The target is the high-potential iron-sulfur protein from Pseudomonadota, in a sequence that may be only one domain of it: MKPSRRIWLKNVAAGLAAAPWLARSAFAQAKASKEAMKYQDQPKDGQRCDTCTQFDPGAKPGAQGTCKVVDGPISPSGWCIAYVKKS
The starting binder is a nanobody, numbered here sequentially along its chain rather than by an antibody scheme: QVQLVESGGGLVQAGGSLRLSCTASGRTFDLDLYAWFRQAPGKEREFLATVDVSEGTAYYMDSVKGRFTISRDKGKNTVYLQMDSLKPEDTAVYYCTAPESEDSRPDYWGQGTQVTVSS

Folding the sequences together gives this model.
């Protein structure tokens, strides 16, 4: 009696190689200088870093944080030309 | 006072290219810094890229780096945005701005130009 077609159904688990390339090599861009982005420590027309989508706050309210675009410590009351208001 | 005028928008198929222009007039010899933004319907305005025309340096956000290129025409006070490999996600109104370097001065903005990328 021939083995029927059922024998091969358990072999669908193709090797699931977590290739190193799926680890997403850092595509991080070097950040821009404060001078190049016209960074300032004061708001501009009511725009400020702590209302910007690109600002990452520091440990305490009012502390300097970081920005996804501008290099260095960033005042939460600052501004630069890359400002984008949070919705 | 400075006026900015964007042009070059239109309808393009995915994978296509467009070249936007931003022409400045008025006291334009003072302007060294230009930036491009876009806004899709119902979305937040997005910063794309900036150029310092005096230094000839540019910075691009990762979403457009390698596809968009800023260039300039010194003789016409014109900054360009070359947009290649366009995607439907690039559909937006595109704005040119010339941020004033002093914090007490208003930024100059154009009215925008529509770019529509069809699949």
């Amino acid at each position: 009696m021939k083995p029927s077609r059922r024998i091969w159904l358990k072999n669908v688990a193709a090797g699931l190689a977590a290739a190193p390339w799926l680890a997403r090599s850092a595509f991080a861009q070097a950040k821009a200088s404060k001078e190049a982005m016209k960074y300032q420590d004061q708001p501009k027309d009511g725009q400020r870093c702590d209302t910007c989508t690109q600002f990452d706050p520091g440990a305490k309210p009012g502390a300097q944080g970081t920005c996804k675009v501008v290099d260095g410590p960033i005042s939460p009351s600052g501004w630069c030309i890359a400002y984008v208001k949070k919705s | 006072q400075v006026q900015l005028v964007e042009s070059g928008g239109g309808l393009v198929q995915a994978g296509g290219s467009l070249r936007l222009s931003c022409t400045a007039s008025g006291r334009t010899f003072d302007l060294d810094l230009y930036a491009w933004f876009r806004q899709a319907p119902g979305k937040e305005r997005e910063f794309l890229a900036t150029v310092d025309v005096s230094e000839g340096t540019a910075y691009y956000m990762d979403s457009v780096k390698g596809r968009f290129t800023i260039s300039r025409d010194k003789g016409k006070n014109t900054v360009y945005l070359q947009m290649d490999s366009l995607k439907p996600e690039d559909t937006a109104v595109y704005y040119c701005t010339a941020p004033e370097s002093e914090d007490s001065r208003p930024d100059y903005w154009g009215q925008g130009t529509q770019v529509t990328v069809s699949s």
Every structure and binding outcome described here is computed, not measured, and none should be taken as an experimental result.

The first design carries two changes, F29S in CDR1 and S104Y in CDR3. The binder with both is predicted to be a stronger hit than the reference, which at this point is the starting binder. Residue 29 has no steady contact with the target either as phenylalanine or as serine. Ser104 has none either, but Tyr104 lightly touches the target's Gln47 and Tyr83. The pose shifts, and two neighbouring CDR3 prolines gain contacts: Pro99 on the target's Trp79 and Pro106 on its Gln47. The larger aromatic side chain at 104 probably helps CDR3 meet this surface, although the two changes are not separated. Both are carried forward, and this design becomes the reference.

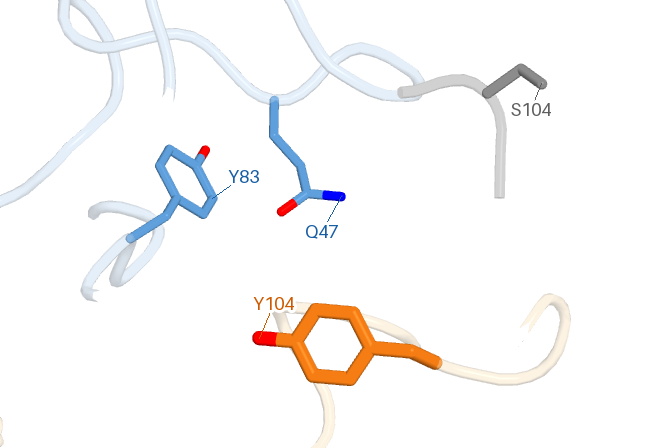
Close-up of S104Y with the target's Gln47 and Tyr83, the old side chain in gray, the new one in orange and the target's residues in blue. Each close-up shows one of several predicted models, with close polar atoms joined by dashes; the text counts only contacts that most of the models share.

The next design combines T50A in CDR2 with Y104L in CDR3. Were the binder to take on both, the expected result would be a large loss of binding. In the reference, Thr50 rests against the target's Ile81, and Tyr104 makes its light contacts with Gln47 and Tyr83. The model does not settle on a reliable placement for the changed binder, so no new contacts can be read. Alanine offers less surface than threonine, and leucine lacks the ring and hydroxyl of tyrosine; either loss may contribute, but the pair does not show which matters more. The reference stays as it was.

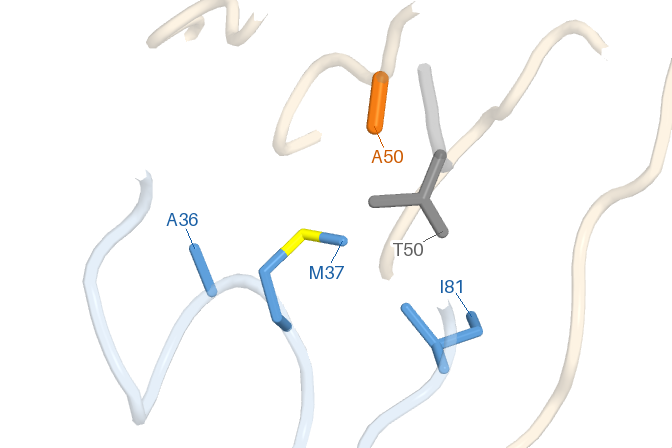
Close-up of T50A with the target's Ala36, Met37 and Ile81.

L33E in CDR1 and P99M in CDR3 come together in the following design. If both are made, the binder is predicted to bind the target far worse. Leu33 lies against the target's Lys38 in the reference, while Pro99 sits against Trp79 and Ile81. Again the model gives no placement that can be trusted. A glutamate near Lys38 is not an obvious mismatch of charge, so the result is not easily blamed on position 33; replacing the compact proline with a longer, more flexible methionine may be the greater disturbance. That remains a guess, and the reference is unchanged.

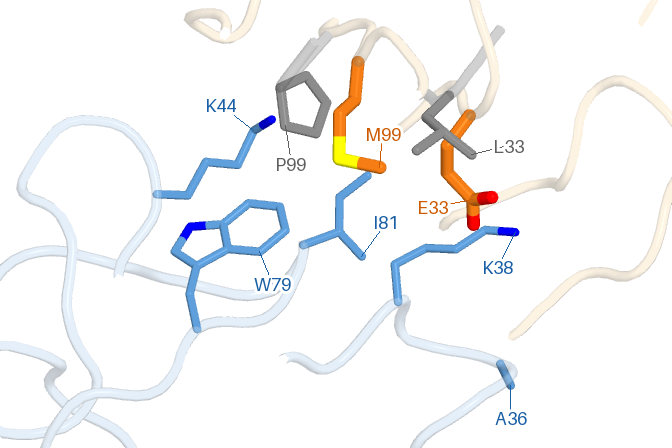
Close-up of P99M and L33E with the target's Ala36, Lys38, Lys44, Trp79 and Ile81.

The next design pairs L33W in CDR1 with D52H in CDR2. The L33W, D52H variant shows poorer predicted binding than the reference. Before the changes, Leu33 covers part of Lys38 and Asp52 forms a salt bridge with the same lysine. Afterwards the binder adopts a different pose, in which Trp33 lies against the target's Ala36 and His52 has no steady contact. Losing the negative charge that faced Lys38 is a likely part of the cost, though the bulky tryptophan arrives at the same time. Neither change is kept.

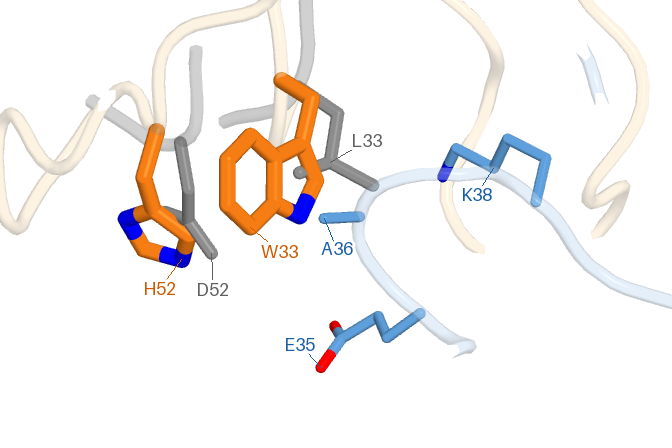
Close-up of L33W and D52H with the target's Glu35, Ala36 and Lys38, the old binder laid onto the new pose.

Two CDR3 positions change next, through Y104F and D107N. The binder with this pair is predicted to be a weaker hit than the reference. Tyr104 loses only its hydroxyl, yet its light contacts with Gln47 and Tyr83 give way to an equally light one with the target's Asp45. Asp107, which grazes Lys85 in the reference, becomes an asparagine that grazes Gln47. The pose shifts as well, and two contacts outside CDR3 disappear: Phe47 on Val69 and Thr50 on Ile81. Those losses may account for the result better than anything at the changed positions, and the reference stands.

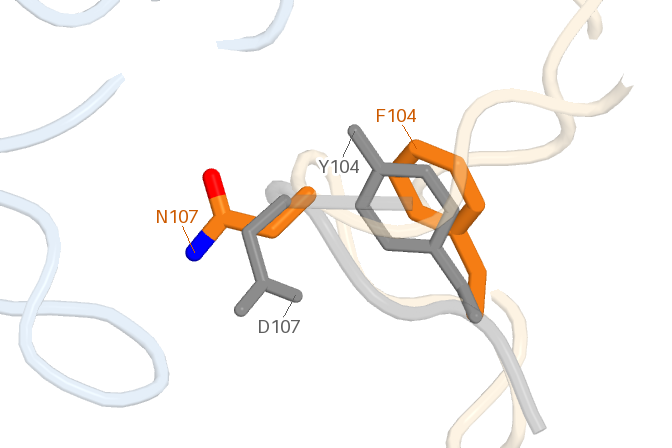
Close-up of Y104F and D107N, with no target residue close enough to be drawn.

Y59S in CDR2 and P106I in CDR3 make up the next design. Were the binder to take on both, the expected result would be a loss of binding. Tyr59 does two jobs in the reference: its side chain hydrogen-bonds to the backbone of the target's Ala32, and it also lies against that residue. Ser59 keeps neither and only grazes Ala36. Pro106 rests on Gln47 and Tyr83, whereas Ile106 retains just a faint contact with Gln47. A new contact between the binder's Glu44 and the target's Thr53 does not make up the difference. The small serine probably cannot cover the surface that tyrosine does, but P106I may share the blame. The reference is retained.

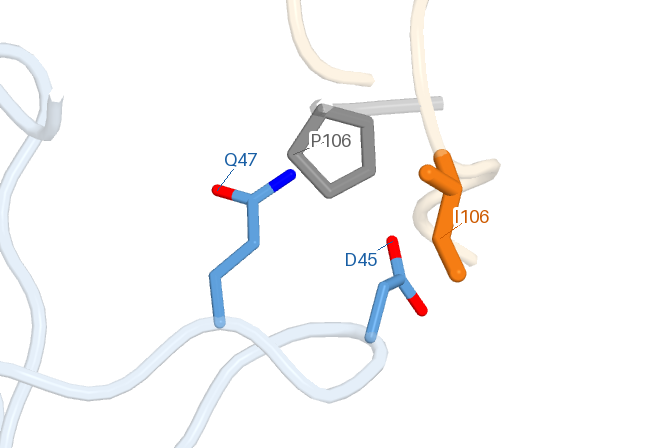
Close-up of P106I with the target's Asp45 and Gln47, the old binder laid onto the new pose.

L33I in CDR1 and P99I in CDR3 follow. If both are made, the binder is predicted to bind the target worse. The local contacts do not explain this. Ile33 still lies on Lys38 and adds Ile81, and Ile99 keeps both Trp79 and Ile81. The differences lie elsewhere: the pose shifts, Phe47 leaves Val69 and Pro106 leaves Gln47. Contacts preserved at the changed positions therefore do not guarantee that the rest of the interface holds. The design is set aside.

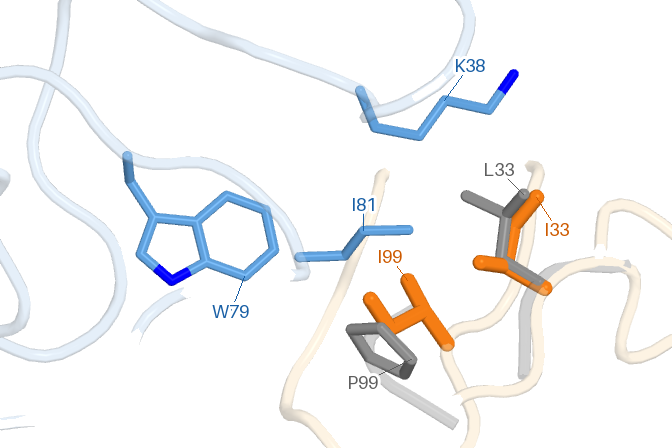
Close-up of P99I and L33I with the target's Lys38, Trp79 and Ile81, the old binder laid onto the new pose.

The next design joins L33F in CDR1 to P106Q in CDR3. The L33F, P106Q variant shows much poorer predicted binding. Phe33 reaches more of the target than Leu33 does, touching Ala36 and Ile81 as well as Lys38, and Tyr59 and Tyr60 gain contacts around Gln29 and Val69. Against this, Gln106 loses the contacts that Pro106 makes with Gln47 and Tyr83, Pro99 leaves Trp79, and Phe47 leaves Val69. The loosening of CDR3 may outweigh the gains near CDR1 and CDR2, although the contacts alone do not show why the penalty is so large. The reference does not change.

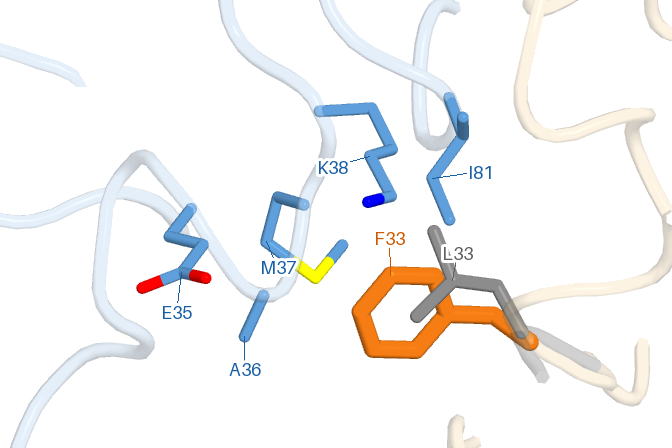
Close-up of L33F with the target's Glu35, Ala36, Met37, Lys38 and Ile81, the old binder laid onto the new pose.

A single CDR2 change, T50H, is tested next. The binder with T50H is predicted to be a weaker hit than the reference. His50 keeps the contact with Ile81 and adds a hydrogen bond from its side chain to the backbone of the target's Ala36, while the binder's Arg45 gains Val84. The one listed loss is Phe47's contact with Val69. On paper the local exchange looks favourable, so the contacts do not fully explain the outcome; the larger histidine may crowd a place that suits a small side chain. Thr50 remains.

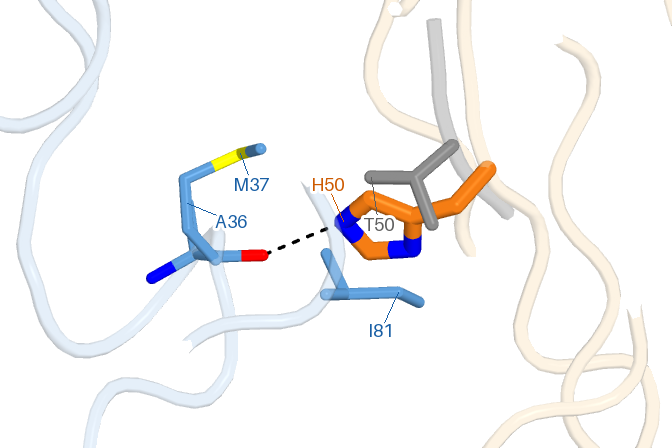
Close-up of T50H with the target's Ala36, Met37 and Ile81.

L33Q in CDR1 is combined with Y59R in CDR2. Were the binder to take on both, the expected result would be a large loss of binding. The contacts at stake are those of Leu33 with Lys38 and of Tyr59 with Ala32, and no dependable pose shows what replaces them. Arg59 would bring a positive charge close to the target's Lys31, the neighbour of Ala32, which may be unfavourable. The effect of glutamine at 33 cannot be separated from this. Both changes are dropped.

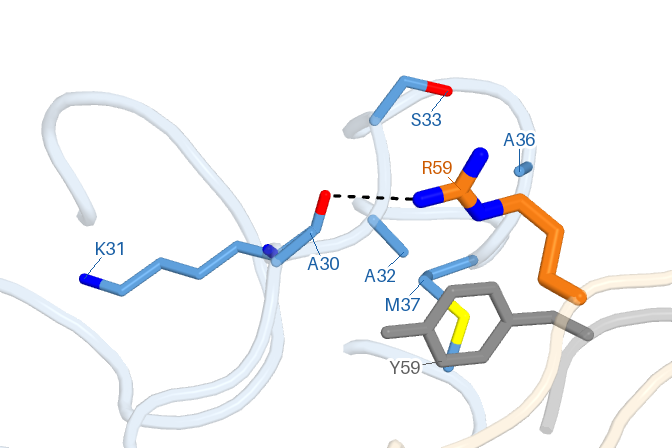
Close-up of Y59R with the target's Ala30, Lys31, Ala32, Ser33, Ala36 and Met37.

The following design shortens two side chains, through L33V in CDR1 and P99S in CDR3. If both are made, the binder is predicted to bind the target far worse. Leu33 covers Lys38 and Pro99 covers Trp79 and Ile81 in the reference, but the model finds no reliable pose once they are replaced. Serine is smaller and more polar than proline, so it probably suits the nonpolar surface of Trp79 and Ile81 less well. The share owed to valine is unknown, and the reference is kept.

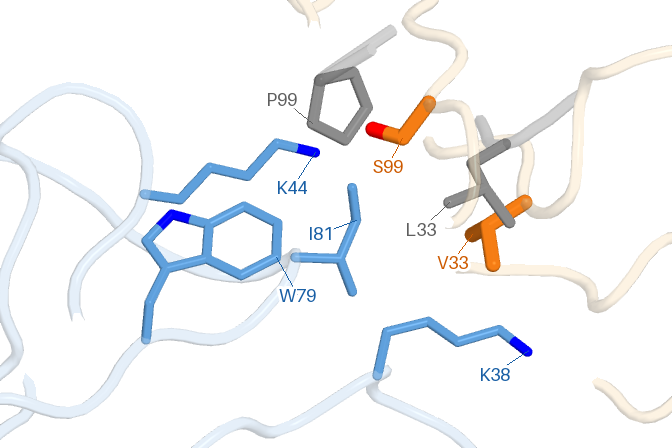
Close-up of L33V and P99S with the target's Lys38, Lys44, Trp79 and Ile81.

L33E returns in CDR1, now alongside Y104T in CDR3. The L33E, Y104T variant shows better predicted binding than the reference. Glu33 lies against both Lys38 and Ile81, and its neighbour Asp32 forms a salt bridge with Lys38, replacing the one lost from Asp52. Thr104 only grazes Asp45, but the backbones of Glu100 and Glu102 now hydrogen-bond to the target's Lys44. Contacts of Phe47 with Val69 and Pro106 with Gln47 are lost. Acidic residues around Lys38 offer a plausible reason for the gain, though Y104T may contribute too. Both changes are carried forward in the new reference.

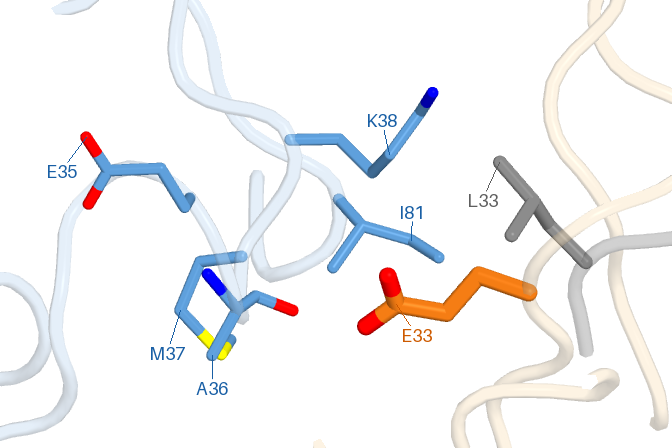
Close-up of L33E with the target's Glu35, Ala36, Met37, Lys38 and Ile81.

Two polar CDR3 residues are replaced by aromatic ones in the next design, D103F and R105Y. The binder with both is predicted to be a weaker hit than the reference. Asp103 hydrogen-bonds with the target's Gln40 and Gln42 and pairs backbone to backbone with Asp45, whereas Phe103 has no steady contact. Arg105 grazes Lys44 and Asp45; Tyr105 grazes Gln47 instead. Near Lys38 the salt bridge passes from Asp32 to Glu33, and the backbone bond from Glu100 to Lys44 is lost. Phenylalanine cannot replace the polar side chain of Asp103, which may explain much of the decline. The reference stays.

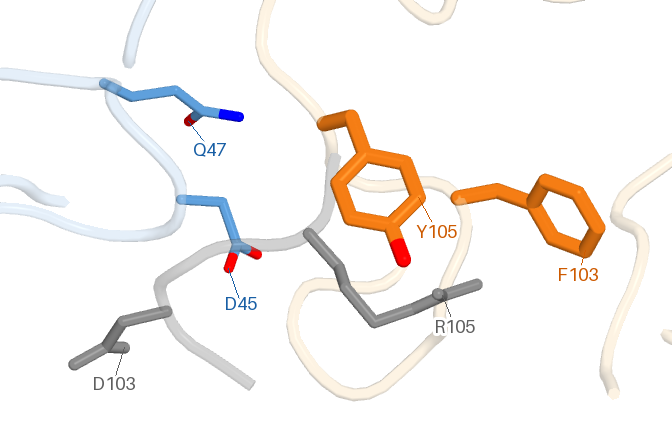
Close-up of D103F and R105Y with the target's Asp45 and Gln47, the old binder laid onto the new pose.

D107Q, near the end of CDR3, is made alone. Were the binder to take it on, the expected result would be an improvement in binding. Asp107 forms a salt bridge with Lys44 in the reference. Gln107 gives that up, but hydrogen-bonds with Gln47, lies against Trp79 and makes a backbone hydrogen bond to Asp45. Asp103 also rearranges, with its backbone now bonding to Gln40. A longer, uncharged polar side chain appears to suit this mixed surface better than a short acidic one. D107Q joins the reference.

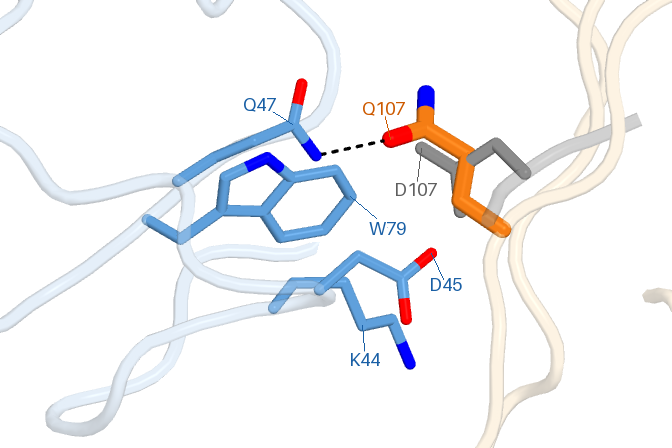
Close-up of D107Q with the target's Lys44, Asp45, Gln47 and Trp79.

The next design brings together Y34S in CDR1 and T50I in CDR2. If both are made, the binder is predicted to bind the target far worse. Tyr34 grazes Ile81, and Ser34 loses even that. Thr50 lies on Met37, while Ile50 spreads faint contacts over Ala36, Met37, Lys38 and Ile81. The pose shifts, and Lys38 exchanges its salt bridge with Asp32 for one with Glu33. Phe37 and Phe47 gain Ile81, so the contacts do not readily explain so large a drop; the bulkier isoleucine may disturb the fit. Neither change is kept.

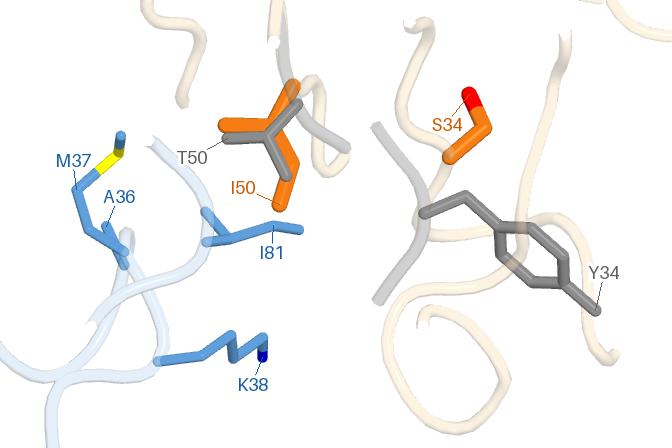
Close-up of T50I and Y34S with the target's Ala36, Met37, Lys38 and Ile81.

D32I, in CDR1, is another single change. The D32I variant shows much poorer predicted binding. Asp32 holds Lys38 through a salt bridge in the reference, and isoleucine has no charge with which to do so. The model finds no trustworthy pose for the variant, but the loss of this charge pairing is the likeliest reason, and here no second change confuses the reading. Asp32 stays.

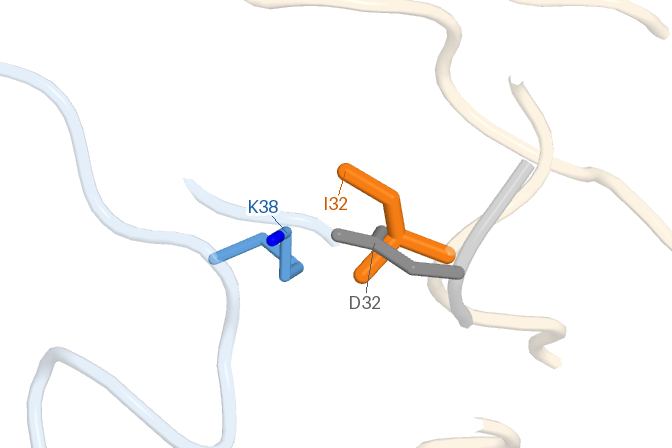
Close-up of D32I with the target's Lys38, the variant laid onto the earlier design's pose.

The best design overall is therefore the reference that gained D107Q. It differs from the starting binder by F29S, L33E, S104T and D107Q, and is predicted to bind far better than that binder: QVQLVESGGGLVQAGGSLRLSCTASGRTSDLDEYAWFRQAPGKEREFLATVDVSEGTAYYMDSVKGRFTISRDKGKNTVYLQMDSLKPEDTAVYYCTAPESEDTRPQYWGQGTQVTVSS

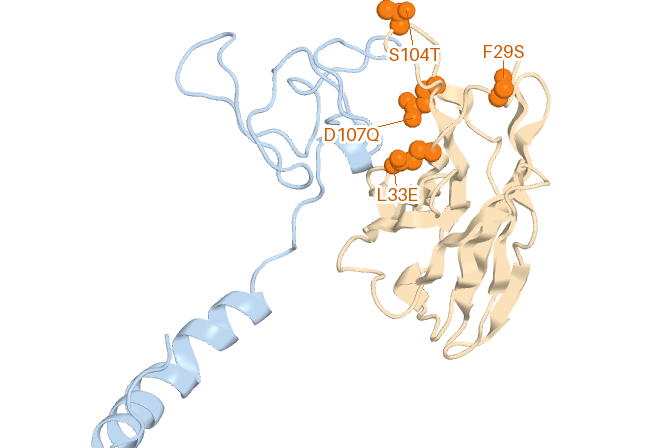
The whole final complex, with the target in pale blue, the binder in pale orange and the side chains that differ from the start as orange spheres.

The predictions favor a binder that presents acidic side chains to the target's Lys38. Asp32 has the clearest support, since losing it alone is costly. Glu33 belongs to the best design, but it improves the prediction only alongside Y104T and fails alongside P99M; the other residues tried at 33 also came with second changes. In CDR2, a small threonine at 50 is favored near Met37 and Ile81: histidine alone is worse, and alanine and isoleucine fare badly in pairs. Tyr59 appears valuable for its combined size and polarity beside Ala32, with serine and arginine both appearing in weaker designs.

In CDR3, the predictions favor keeping Pro99 against Trp79 and Ile81, and probably Pro106, although neither was tested alone. A polar residue at 103 suits Gln40 and Gln42 better than phenylalanine seems to, with the caveat that Arg105 changed too. Position 107 favors glutamine, which reaches Gln47 and Trp79; asparagine appears only in a weaker pair. Position 104 is less certain, as tyrosine and then threonine each arrived with another change. The framework contacts of Phe47 with Met37 and Ala82, and of Glu44 with Ser87, were never altered directly and are reasonable to preserve. What to avoid, on these predictions, is removing the charge at 32, enlarging residue 50, or trusting a few added contacts when the rest of the pose moves.